# Fitting an antibody to a pentatricopeptide repeat protein

The target was a pentatricopeptide repeat-containing protein from the fabid group of plants, possibly just one domain of it. The binder was an antibody Fv, made of heavy and light variable domains.

Target sequence: MTFDTLISCACEHSQEEAALKLLKKMEEDSCKPGVHTYAPLLKICCRKKRMKVLYFLLDHMFKNDVSIEVGTYSLLVRGLCKNGKLENACSFFEEMVLKGFVPKDSTYKMLIEELQVKGMEKEKKHIEKLMLQAKEKPNV

Starting antibody: VH: QVQLQQSAAELARPGASVKMSCKASGYTSSRDIIHWIKQRPGQGLEWIGYIIFLSGYTEYNQKFRDKTTLTADKSSSTAYMQLSSLTSEDSAVYYCARMNYFLHPLEYWGQGTLVTVSA VL: QAVVTQESALTTSPGETVTLTCRSSTGALLDDYFANWVQEKPDHLFTGLIGGDNERNPGVPARFSGSLIGDKAALTITGAQTEDEAIYFCALTHRRRAVFGGGTKLTVL

Structure prediction before any mutation:
């Protein structure tokens, strides 16, 4: 995909404004974005703490019927955790579990450790419950 | 078409509890969040809290933490709010509001449930 | 706790442009704080108008627009209609927690 390649390249060079202009151009040209279109955009937003742009992109995905895949959930949880946005990271961890994905142990431990450091006991207990839920899937 | 249907008005005595409902028509998703809002007569709006519909996770305005309990029943697509230890200060209209998108947290509102607390 | 302040009342005429403002006592229109606008019409009919500072909810007429101006959020009605006479609440949200302003009564004469 020519647009996906250009967007990924712009994101690799920390050119988030150029990448967003390319996404807009993609829409104007009636090219449908996919998972690979959004992934580099979401990653740079987490790294640069561009929260309003992050939420705009997630809503843009939903409006275009692009689901968040397990890899994208992991990207969001880890990126938000590193950004100090722990409540938002918890929300995506929960959504991942409710959609039937099993979080990686490394992602789970990163989140739990930060919740413990910040004294967020209610959230910590909820994440622990969700992880137990994810490991007890019926199709196992 | 998204609709929120709230339960009928409640008349209660001081010290009692009431439980009201908010039924969402249509689909549910992991992002379905129901906010609860209080409006006393002639007053503005106070945010009470929210519940994540499918998980039951809740957050409360600290003012209401000891007053309210939010729950949800996934099978009936219904969220509930219970008010305990009622006083005249709890006489109000209570609204639910549904969040579909991250940028639209208060997009759709129910018609409200009037609670009247009288001796 | 943040206090959200709005004009108590404004008056306009049909066809005029009017702007309602919303301000937090903390000045906190930071990157993860959002302004939202809700309309209350007679008989407690509540409708979300604007979310995410400037995103119109589906079905909301194009004459309604949201913006950030300095440390304030603004709701602009371009070409006000008589049916726009209502109370308009600003809600400032952060991580799904909300604080409502006192509301602005808009009169259209």
């Amino acid at each position: 995909m020519t647009f996906d390649t250009l967007i990924s390249c712009a994101c690799e060079h920390s050119q988030e404004e150029a990448a967003l202009k390319l996404l807009k151009k993609m829409e104007e040209d009636s090219c449908k974005p996919g998972v690979h279109t959004y992934a580099p955009l979401l990653k740079i937003c987490c790294r640069k703490k561009r929260m309003k742009v992050l939420y705009f992109l997630l809503d843009h995905m939903f409006k275009n019927d692009v689901s968040i895949e397990v890899g994208t959930y992991s990207l969001l949880v880890r990126g938000l955790c590193k950004n100090g946005k722990l409540e938002n990271a918890c929300s995506f961890f929960e959504e991942m579990v409710l959609k039937g994905f099993v979080p990686k142990d490394s992602t789970y431990k990163m989140l739990i450790e930060e919740l413990q450091v910040k004294g967020m006991e209610k959230e910590k207990k909820h994440i622990e419950k969700l992880m137990l839920q994810a490991k007890e899937k019926p199709n196992v | 078409q998204v609709q929120l249907q709230q339960s009928a008005a409640e008349l209660a005595r001081p010290g009692a509890s009431v439980k009201m409902s908010c039924k969402a028509s249509g689909y549910t998703s992991s992002r379905d969040i129901i906010h609860w809002i209080k409006q006393r007569p002639g007053q503005g709006l106070e945010w009470i809290g929210y519940i994540i519909f499918l998980s039951g996770y809740t957050e409360y305005n600290q003012k209401f933490r000891d007053k309210t309990t939010l729950t949800a029943d996934k099978s009936s697509s219904t969220a509930y709010m219970q008010l305990s230890s009622l006083t005249s200060e709890d006489s109000a209209v209570y609204y639910c509001a549904r969040m579909n998108y991250f940028l639209h947290p208060l997009e759709y509102w129910g018609q409200g449930t009037l609670v009247t607390v009288s001796a | 706790q943040a206090v959200v302040t709005q004009e108590s009342a404004l008056t306009t005429s049909p066809g005029e442009t009017v702007t309602l403002t919303c301000r937090s006592s903390t000045g906190a229109l930071l990157d993860d704080y959002f302004a939202n606008w809700v309309q209350e019409k007679p008989d407690h009919l509540f409708t979300g108008l604007i979310g995410g500072d400037n995103e119109r909810n589906p079905g909301v007429p194009a004459r309604f627009s949201g913006s950030l101006i300095g440390d304030k959020a603004a709701l602009t009605i371009t070409g006000a209609q008589t049916e726009d006479e209502a109370i308009y609440f600003c809600a400032l949200t952060h991580r799904r927690r909300a604080v409502f302003g006192g509301g602005t009564k808009l009169t259209v004469l």

The site was mostly helical. It combined hydrophobic residues such as Tyr55, Phe56, Leu58, Phe62 and Phe92 with acidic Asp59, Glu94 and Glu95 and basic Lys52, Lys85 and Lys122.

Antibody residues carry the prefix H: or L: and are numbered sequentially along each chain; target residues have no prefix. All structures and binding changes here were computed, not measured. Each mutant was built from and compared with the template, the best design up to that point.

## Histidine in place of L:Glu55

Predicted binding was unchanged. The glutamate, in CDR-L2, had only grazed the target's Phe56 and Lys63. Histidine settled its ring against Phe56, but this brought no clear benefit, and the template kept its glutamate.

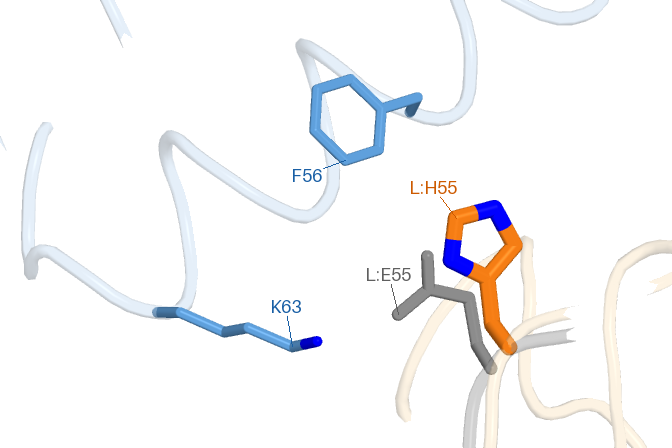
Histidine in place of L:Glu55 near Phe56 and Lys63, with the old side chain gray, the new one orange and target residues blue. The close-ups each come from a single predicted structure, whose polar contacts are dashed; the discussion ignores those that don't recur across predictions.

## Asparagine in place of L:Asp31

Computed binding went down. In CDR-L1, the aspartate had rested against Arg50 and Met51 and hydrogen-bonded to the Met51 backbone. Asparagine, similar in size but neutral, held no lasting contact. The negative charge probably mattered in this lysine- and arginine-rich region, and the aspartate stayed.

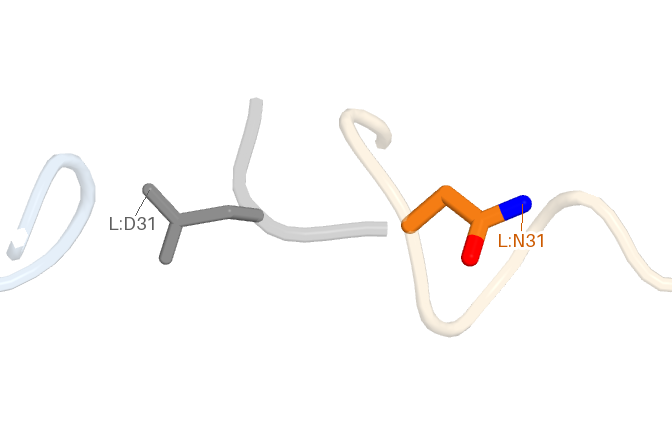
Asparagine in place of L:Asp31, with the old binder overlaid on the new pose and no target residue close enough to draw.

## Proline in place of H:Ile52

The calculation disfavored this mutant, and it was dropped. The CDR-H2 isoleucine had lain against Glu94, whereas proline met Leu98 in a shifted pose. L:Arg96 gained a salt bridge to Glu94, but H:Ser55 lost its hydrogen bond to that residue, and H:Tyr57 and H:Thr58 let go of Lys122. Proline's rigid ring may have disturbed the loop's fit.

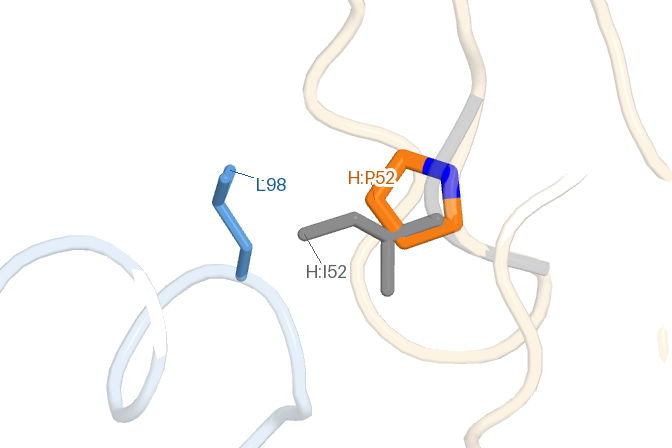
Proline in place of H:Ile52 beside Leu98, with the old binder overlaid on the new pose.

## Arginine in place of H:Leu103

Predicted affinity was far lower. This CDR-H3 leucine had packed against Tyr55 and Phe56 while its backbone hydrogen-bonded to Asp59. With arginine, the model could not place the antibody reliably. A long, charged side chain plausibly suited that aromatic surface poorly, and leucine was retained.

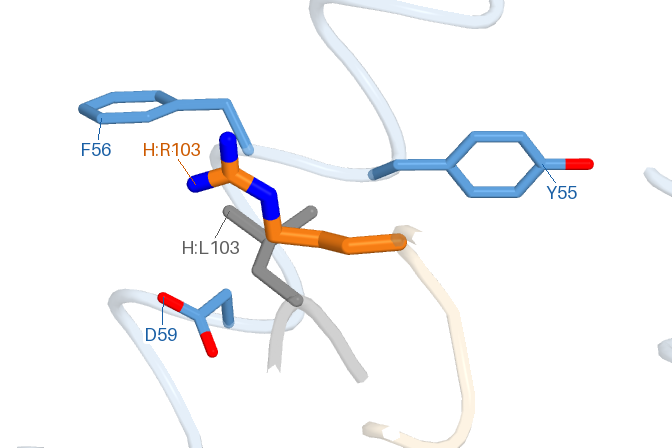
Arginine in place of H:Leu103, shown with Tyr55, Phe56 and Asp59.

## Leucine in place of H:Asn100 and tyrosine in place of H:Phe102

Predicted binding improved, and this mutant became the template. Both positions lay in CDR-H3, though H:100 made no stable target contact before or after. The phenylalanine had nestled among Tyr55, Leu58, Asp59 and Phe92, with a backbone hydrogen bond to Asp59. Tyrosine preserved all of that, reached Phe62 and added a hydrogen bond to Glu95.

A ring tipped with a hydroxyl seemed well matched to a hydrophobic patch with an acidic rim. Still, neither replacement was tested alone, and the leucine could have helped by shaping the loop.

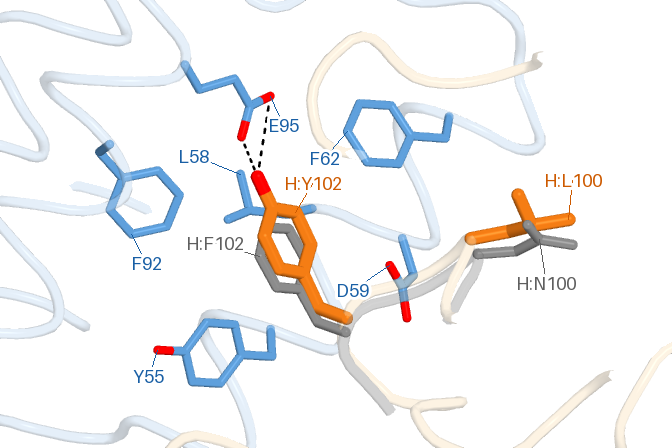
Leucine in place of H:Asn100 and tyrosine in place of H:Phe102, with Tyr55, Leu58, Asp59, Phe62, Phe92 and Glu95.

## Phenylalanine in place of H:Tyr101

Computed binding held steady. Both rings lay against Asp59 and Phe62, which suggested that the hydroxyl contributed little at this CDR-H3 position. With nothing gained, tyrosine remained.

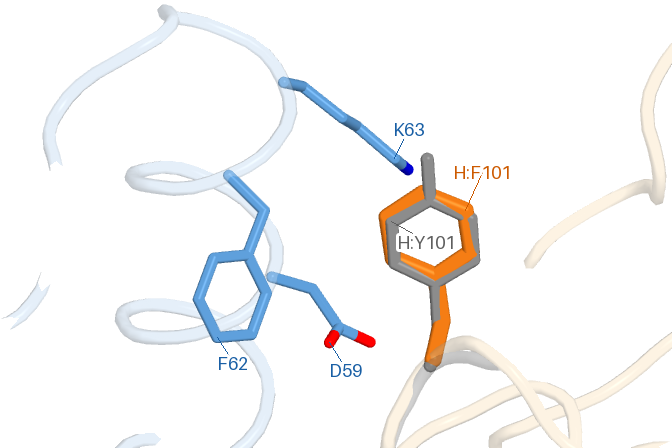
Phenylalanine in place of H:Tyr101 near Asp59, Phe62 and Lys63.

## Phenylalanine in place of L:Leu29

Predicted affinity was about the same, so the template stood. The CDR-L1 leucine had made no persistent contact, while phenylalanine hydrogen-bonded to Lys52 through its backbone. Nearby, L:Asp31 traded its hydrogen bond to Met51 for a salt bridge to Lys85. The gains and losses apparently balanced.

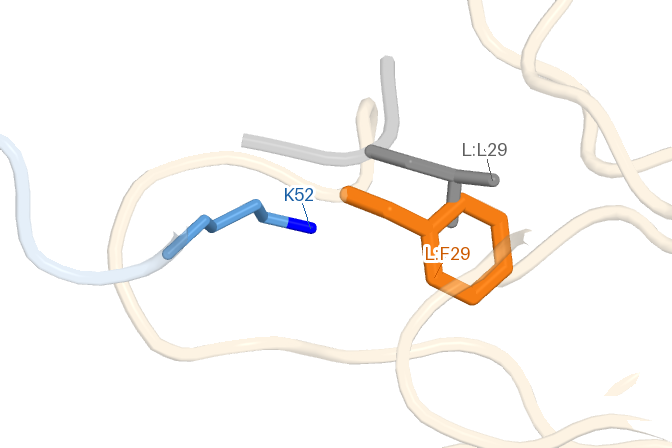
Phenylalanine in place of L:Leu29 beside Lys52.

## Leucine in place of H:Ile52 and leucine in place of L:Asp31

The pair underperformed in silico and was discarded. H:Ile52 had only brushed Glu94 in this template, while L:Asp31 had packed and hydrogen-bonded with Met51. Neither leucine held on to the target. Losing the aspartate was a plausible cause, given the asparagine result, but the heavy-chain replacement may have contributed.

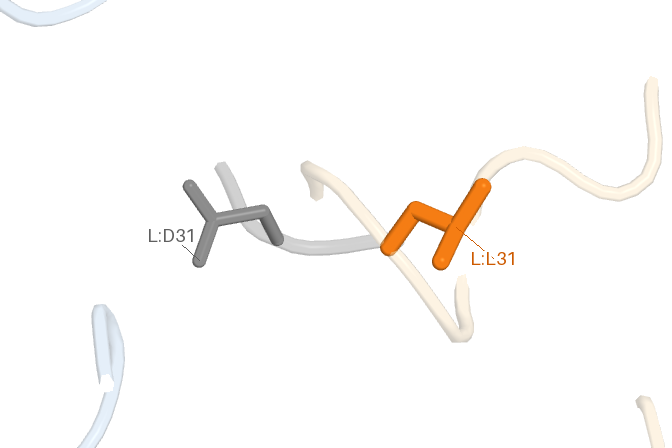
Leucine in place of L:Asp31, with the old binder overlaid on the new pose and no target residue within drawing range.

## Methionine in place of H:Tyr102

Predicted binding was reduced, and tyrosine stayed. Methionine still touched Tyr55 and Leu58 and kept the backbone bond to Asp59, but it lost Phe62, Phe92 and Glu95. Although H:Ser29 and H:Leu100 picked up contact with Phe62, a slender, flexible side chain seemed a poor substitute for a broad ring.

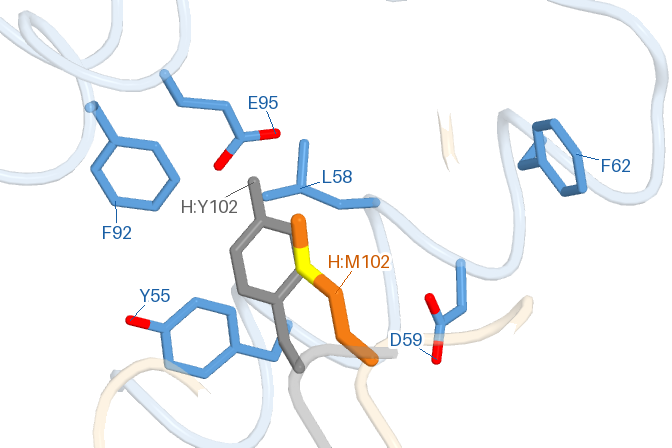
Methionine in place of H:Tyr102, with Tyr55, Leu58, Asp59, Phe62, Phe92 and Glu95.

## Tyrosine in place of L:Phe34 and glutamine in place of L:Glu55

The calculation showed no real preference, and neither replacement was kept. In CDR-L1, phenylalanine had contacted Lys52 and Tyr55, whereas tyrosine retained only Lys52. Glutamine leaned on Phe56, as the glutamate did in this template. Together with the histidine result, this suggested that L:55 did not need a negative charge.

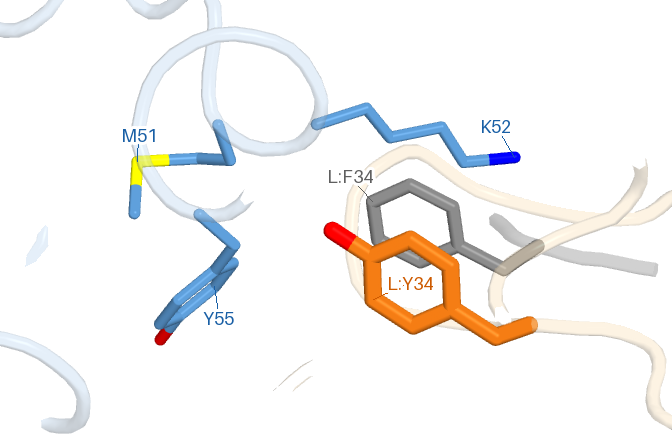
Tyrosine in place of L:Phe34 near Met51, Lys52 and Tyr55.

## Lysine in place of H:Tyr102

Computed binding fell sharply. Lysine formed a salt bridge with Glu95, but of the tyrosine's hydrophobic partners it kept only Tyr55. The pose shifted, breaking the H:Leu103 backbone bond to Asp59 and the L:Asp32 salt bridge to Lys85. Pairing charges at the rim apparently could not make up for vacating the patch, and the template was left as it was.

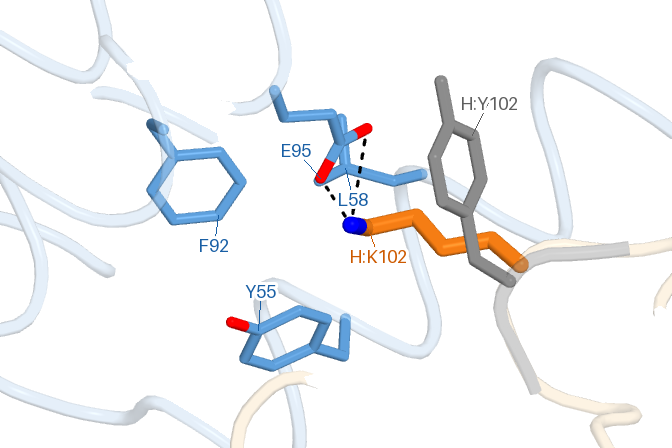
Lysine in place of H:Tyr102 with Tyr55, Leu58, Phe92 and Glu95, the old binder overlaid on the new pose.

## Lysine in place of H:Ser55 and glycine in place of L:Asp31

This mutant was strongly disfavored by the calculation and set aside. The CDR-H2 serine had hydrogen-bonded to Glu94, and the aspartate to the Met51 backbone. With both gone, no trustworthy pose emerged. Lysine may have been too bulky, and glycine lacked the acidic group, but their effects could not be separated.

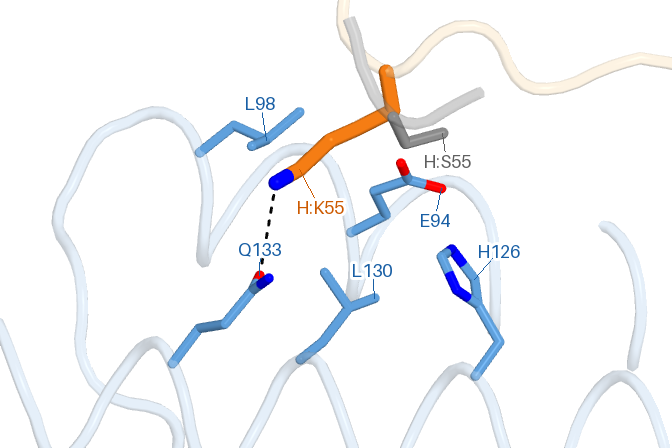
Lysine in place of H:Ser55, shown with Glu94, Leu98, His126, Leu130 and Gln133.

## Aspartate in place of H:Arg31 and serine in place of L:Phe34

Predicted binding was greatly reduced, so neither replacement went forward. The CDR-H1 arginine had lain against Glu95, whereas aspartate formed a salt bridge with Lys99. Serine gave up the phenylalanine's packing on Tyr55 and scarcely reached Lys52, and L:Asp31 also lost Met51. The missing ring, the reversed charge near Glu95, or both could have been responsible.

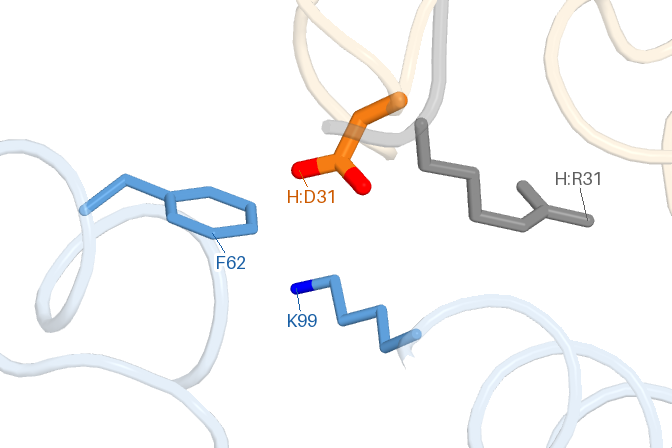
Aspartate in place of H:Arg31 with Phe62 and Lys99, the old binder overlaid on the new pose.

## Lysine in place of H:Ile52

Predicted affinity was higher, and this mutant became the template. Where isoleucine had only skimmed Glu94, lysine formed a salt bridge with it and a hydrogen bond to Ser91. Its reach and positive charge probably suited this polar spot, offering bonds that the isoleucine, leucine and proline side chains could not make.

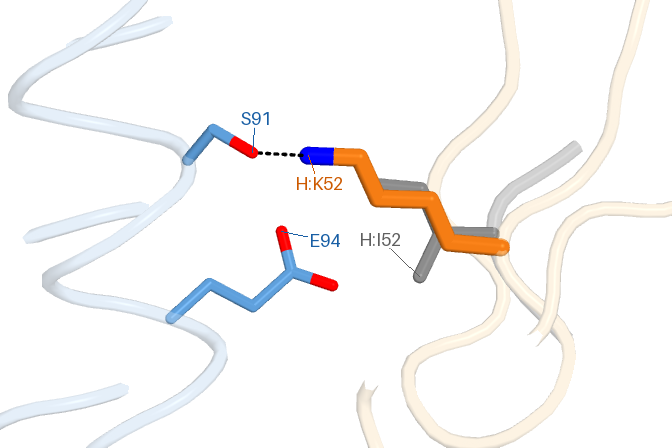
Lysine in place of H:Ile52 beside Ser91 and Glu94.

## Glutamate in place of H:Ser30 and lysine in place of H:Leu103

Computed binding went down, and the pair was dropped. The CDR-H1 serine had sat against Glu95 and Leu98. Glutamate paired with Lys99 but brought its negative charge close to Glu95. Lysine made a salt bridge with Asp59, yet lost the leucine's backbone bond and its packing on Tyr55 and Phe56. That loss echoed the arginine result, although repulsion at H:30 may have shared the blame.

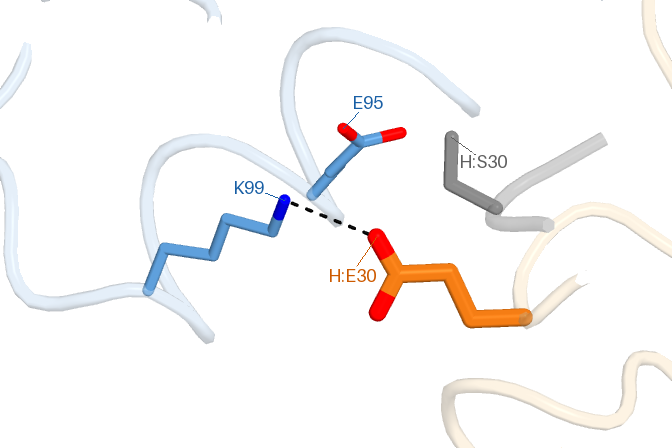
Glutamate in place of H:Ser30 with Glu95 and Lys99, the old binder overlaid on the new pose.

## Phenylalanine in place of H:Tyr101, with H:Lys52 present

Predicted binding did not move appreciably. Either ring again rested on Asp59 and Phe62, so the hydroxyl looked dispensable in this template too. Tyrosine was kept.

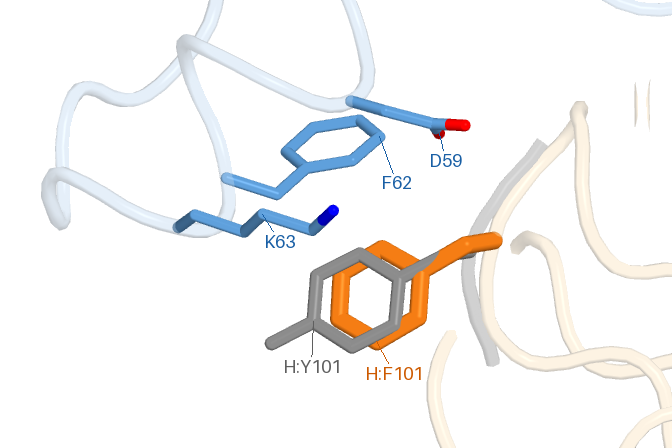
Phenylalanine in place of H:Tyr101, alongside Asp59, Phe62 and Lys63.

## The resulting antibody

The best design carried three replacements: lysine in place of H:Ile52, leucine in place of H:Asn100 and tyrosine in place of H:Phe102. It outperformed the starting antibody in silico, and its interface was modelled with confidence.

Final antibody: VH: QVQLQQSAAELARPGASVKMSCKASGYTSSRDIIHWIKQRPGQGLEWIGYIKFLSGYTEYNQKFRDKTTLTADKSSSTAYMQLSSLTSEDSAVYYCARMLYYLHPLEYWGQGTLVTVSA VL: QAVVTQESALTTSPGETVTLTCRSSTGALLDDYFANWVQEKPDHLFTGLIGGDNERNPGVPARFSGSLIGDKAALTITGAQTEDEAIYFCALTHRRRAVFGGGTKLTVL

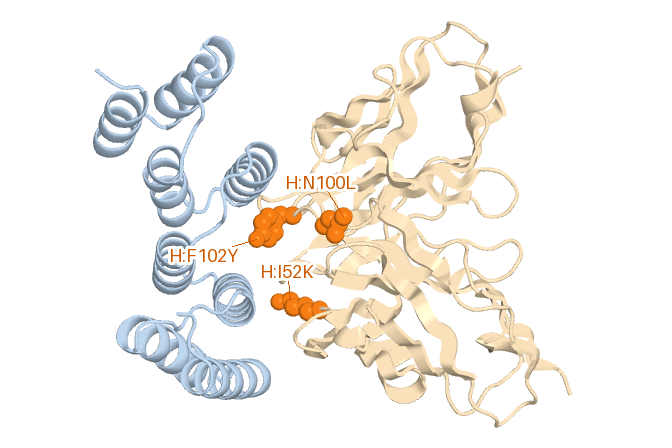
The whole final complex, with the target pale blue, the binder pale orange and the side chains that differ from the start as orange spheres.

## What this target wanted from a binder

The predictions favored an aromatic and hydrophobic CDR-H3 at the heart of the interface. H:102 did best with a ring among Tyr55, Leu58 and Phe92, and the favored tyrosine also bonded to Glu95. H:103 suited leucine against Tyr55 and Phe56, and both positions anchored their backbones to Asp59. H:101 accepted either tyrosine or phenylalanine.

Around that core, the calculation favored complementary charges: lysine at H:52 facing Glu94, and aspartate at L:31 by Arg50 and Met51. The best design also retained a small hydrogen-bonding serine at H:55 and a ring at L:34, though those positions were changed only in pairs. Its salt bridges from L:Asp32, L:Asp53 and L:Arg95 were never tested directly. L:29 and L:55 tolerated the replacements tried.

The predictions argued against proline at H:52, neutral residues at L:31, methionine or lysine at H:102, and positive charge at H:103. New salt bridges did not rescue mutants that gave up hydrophobic packing. Computed binding benefited from an added charge where it met a partner and displaced little useful contact.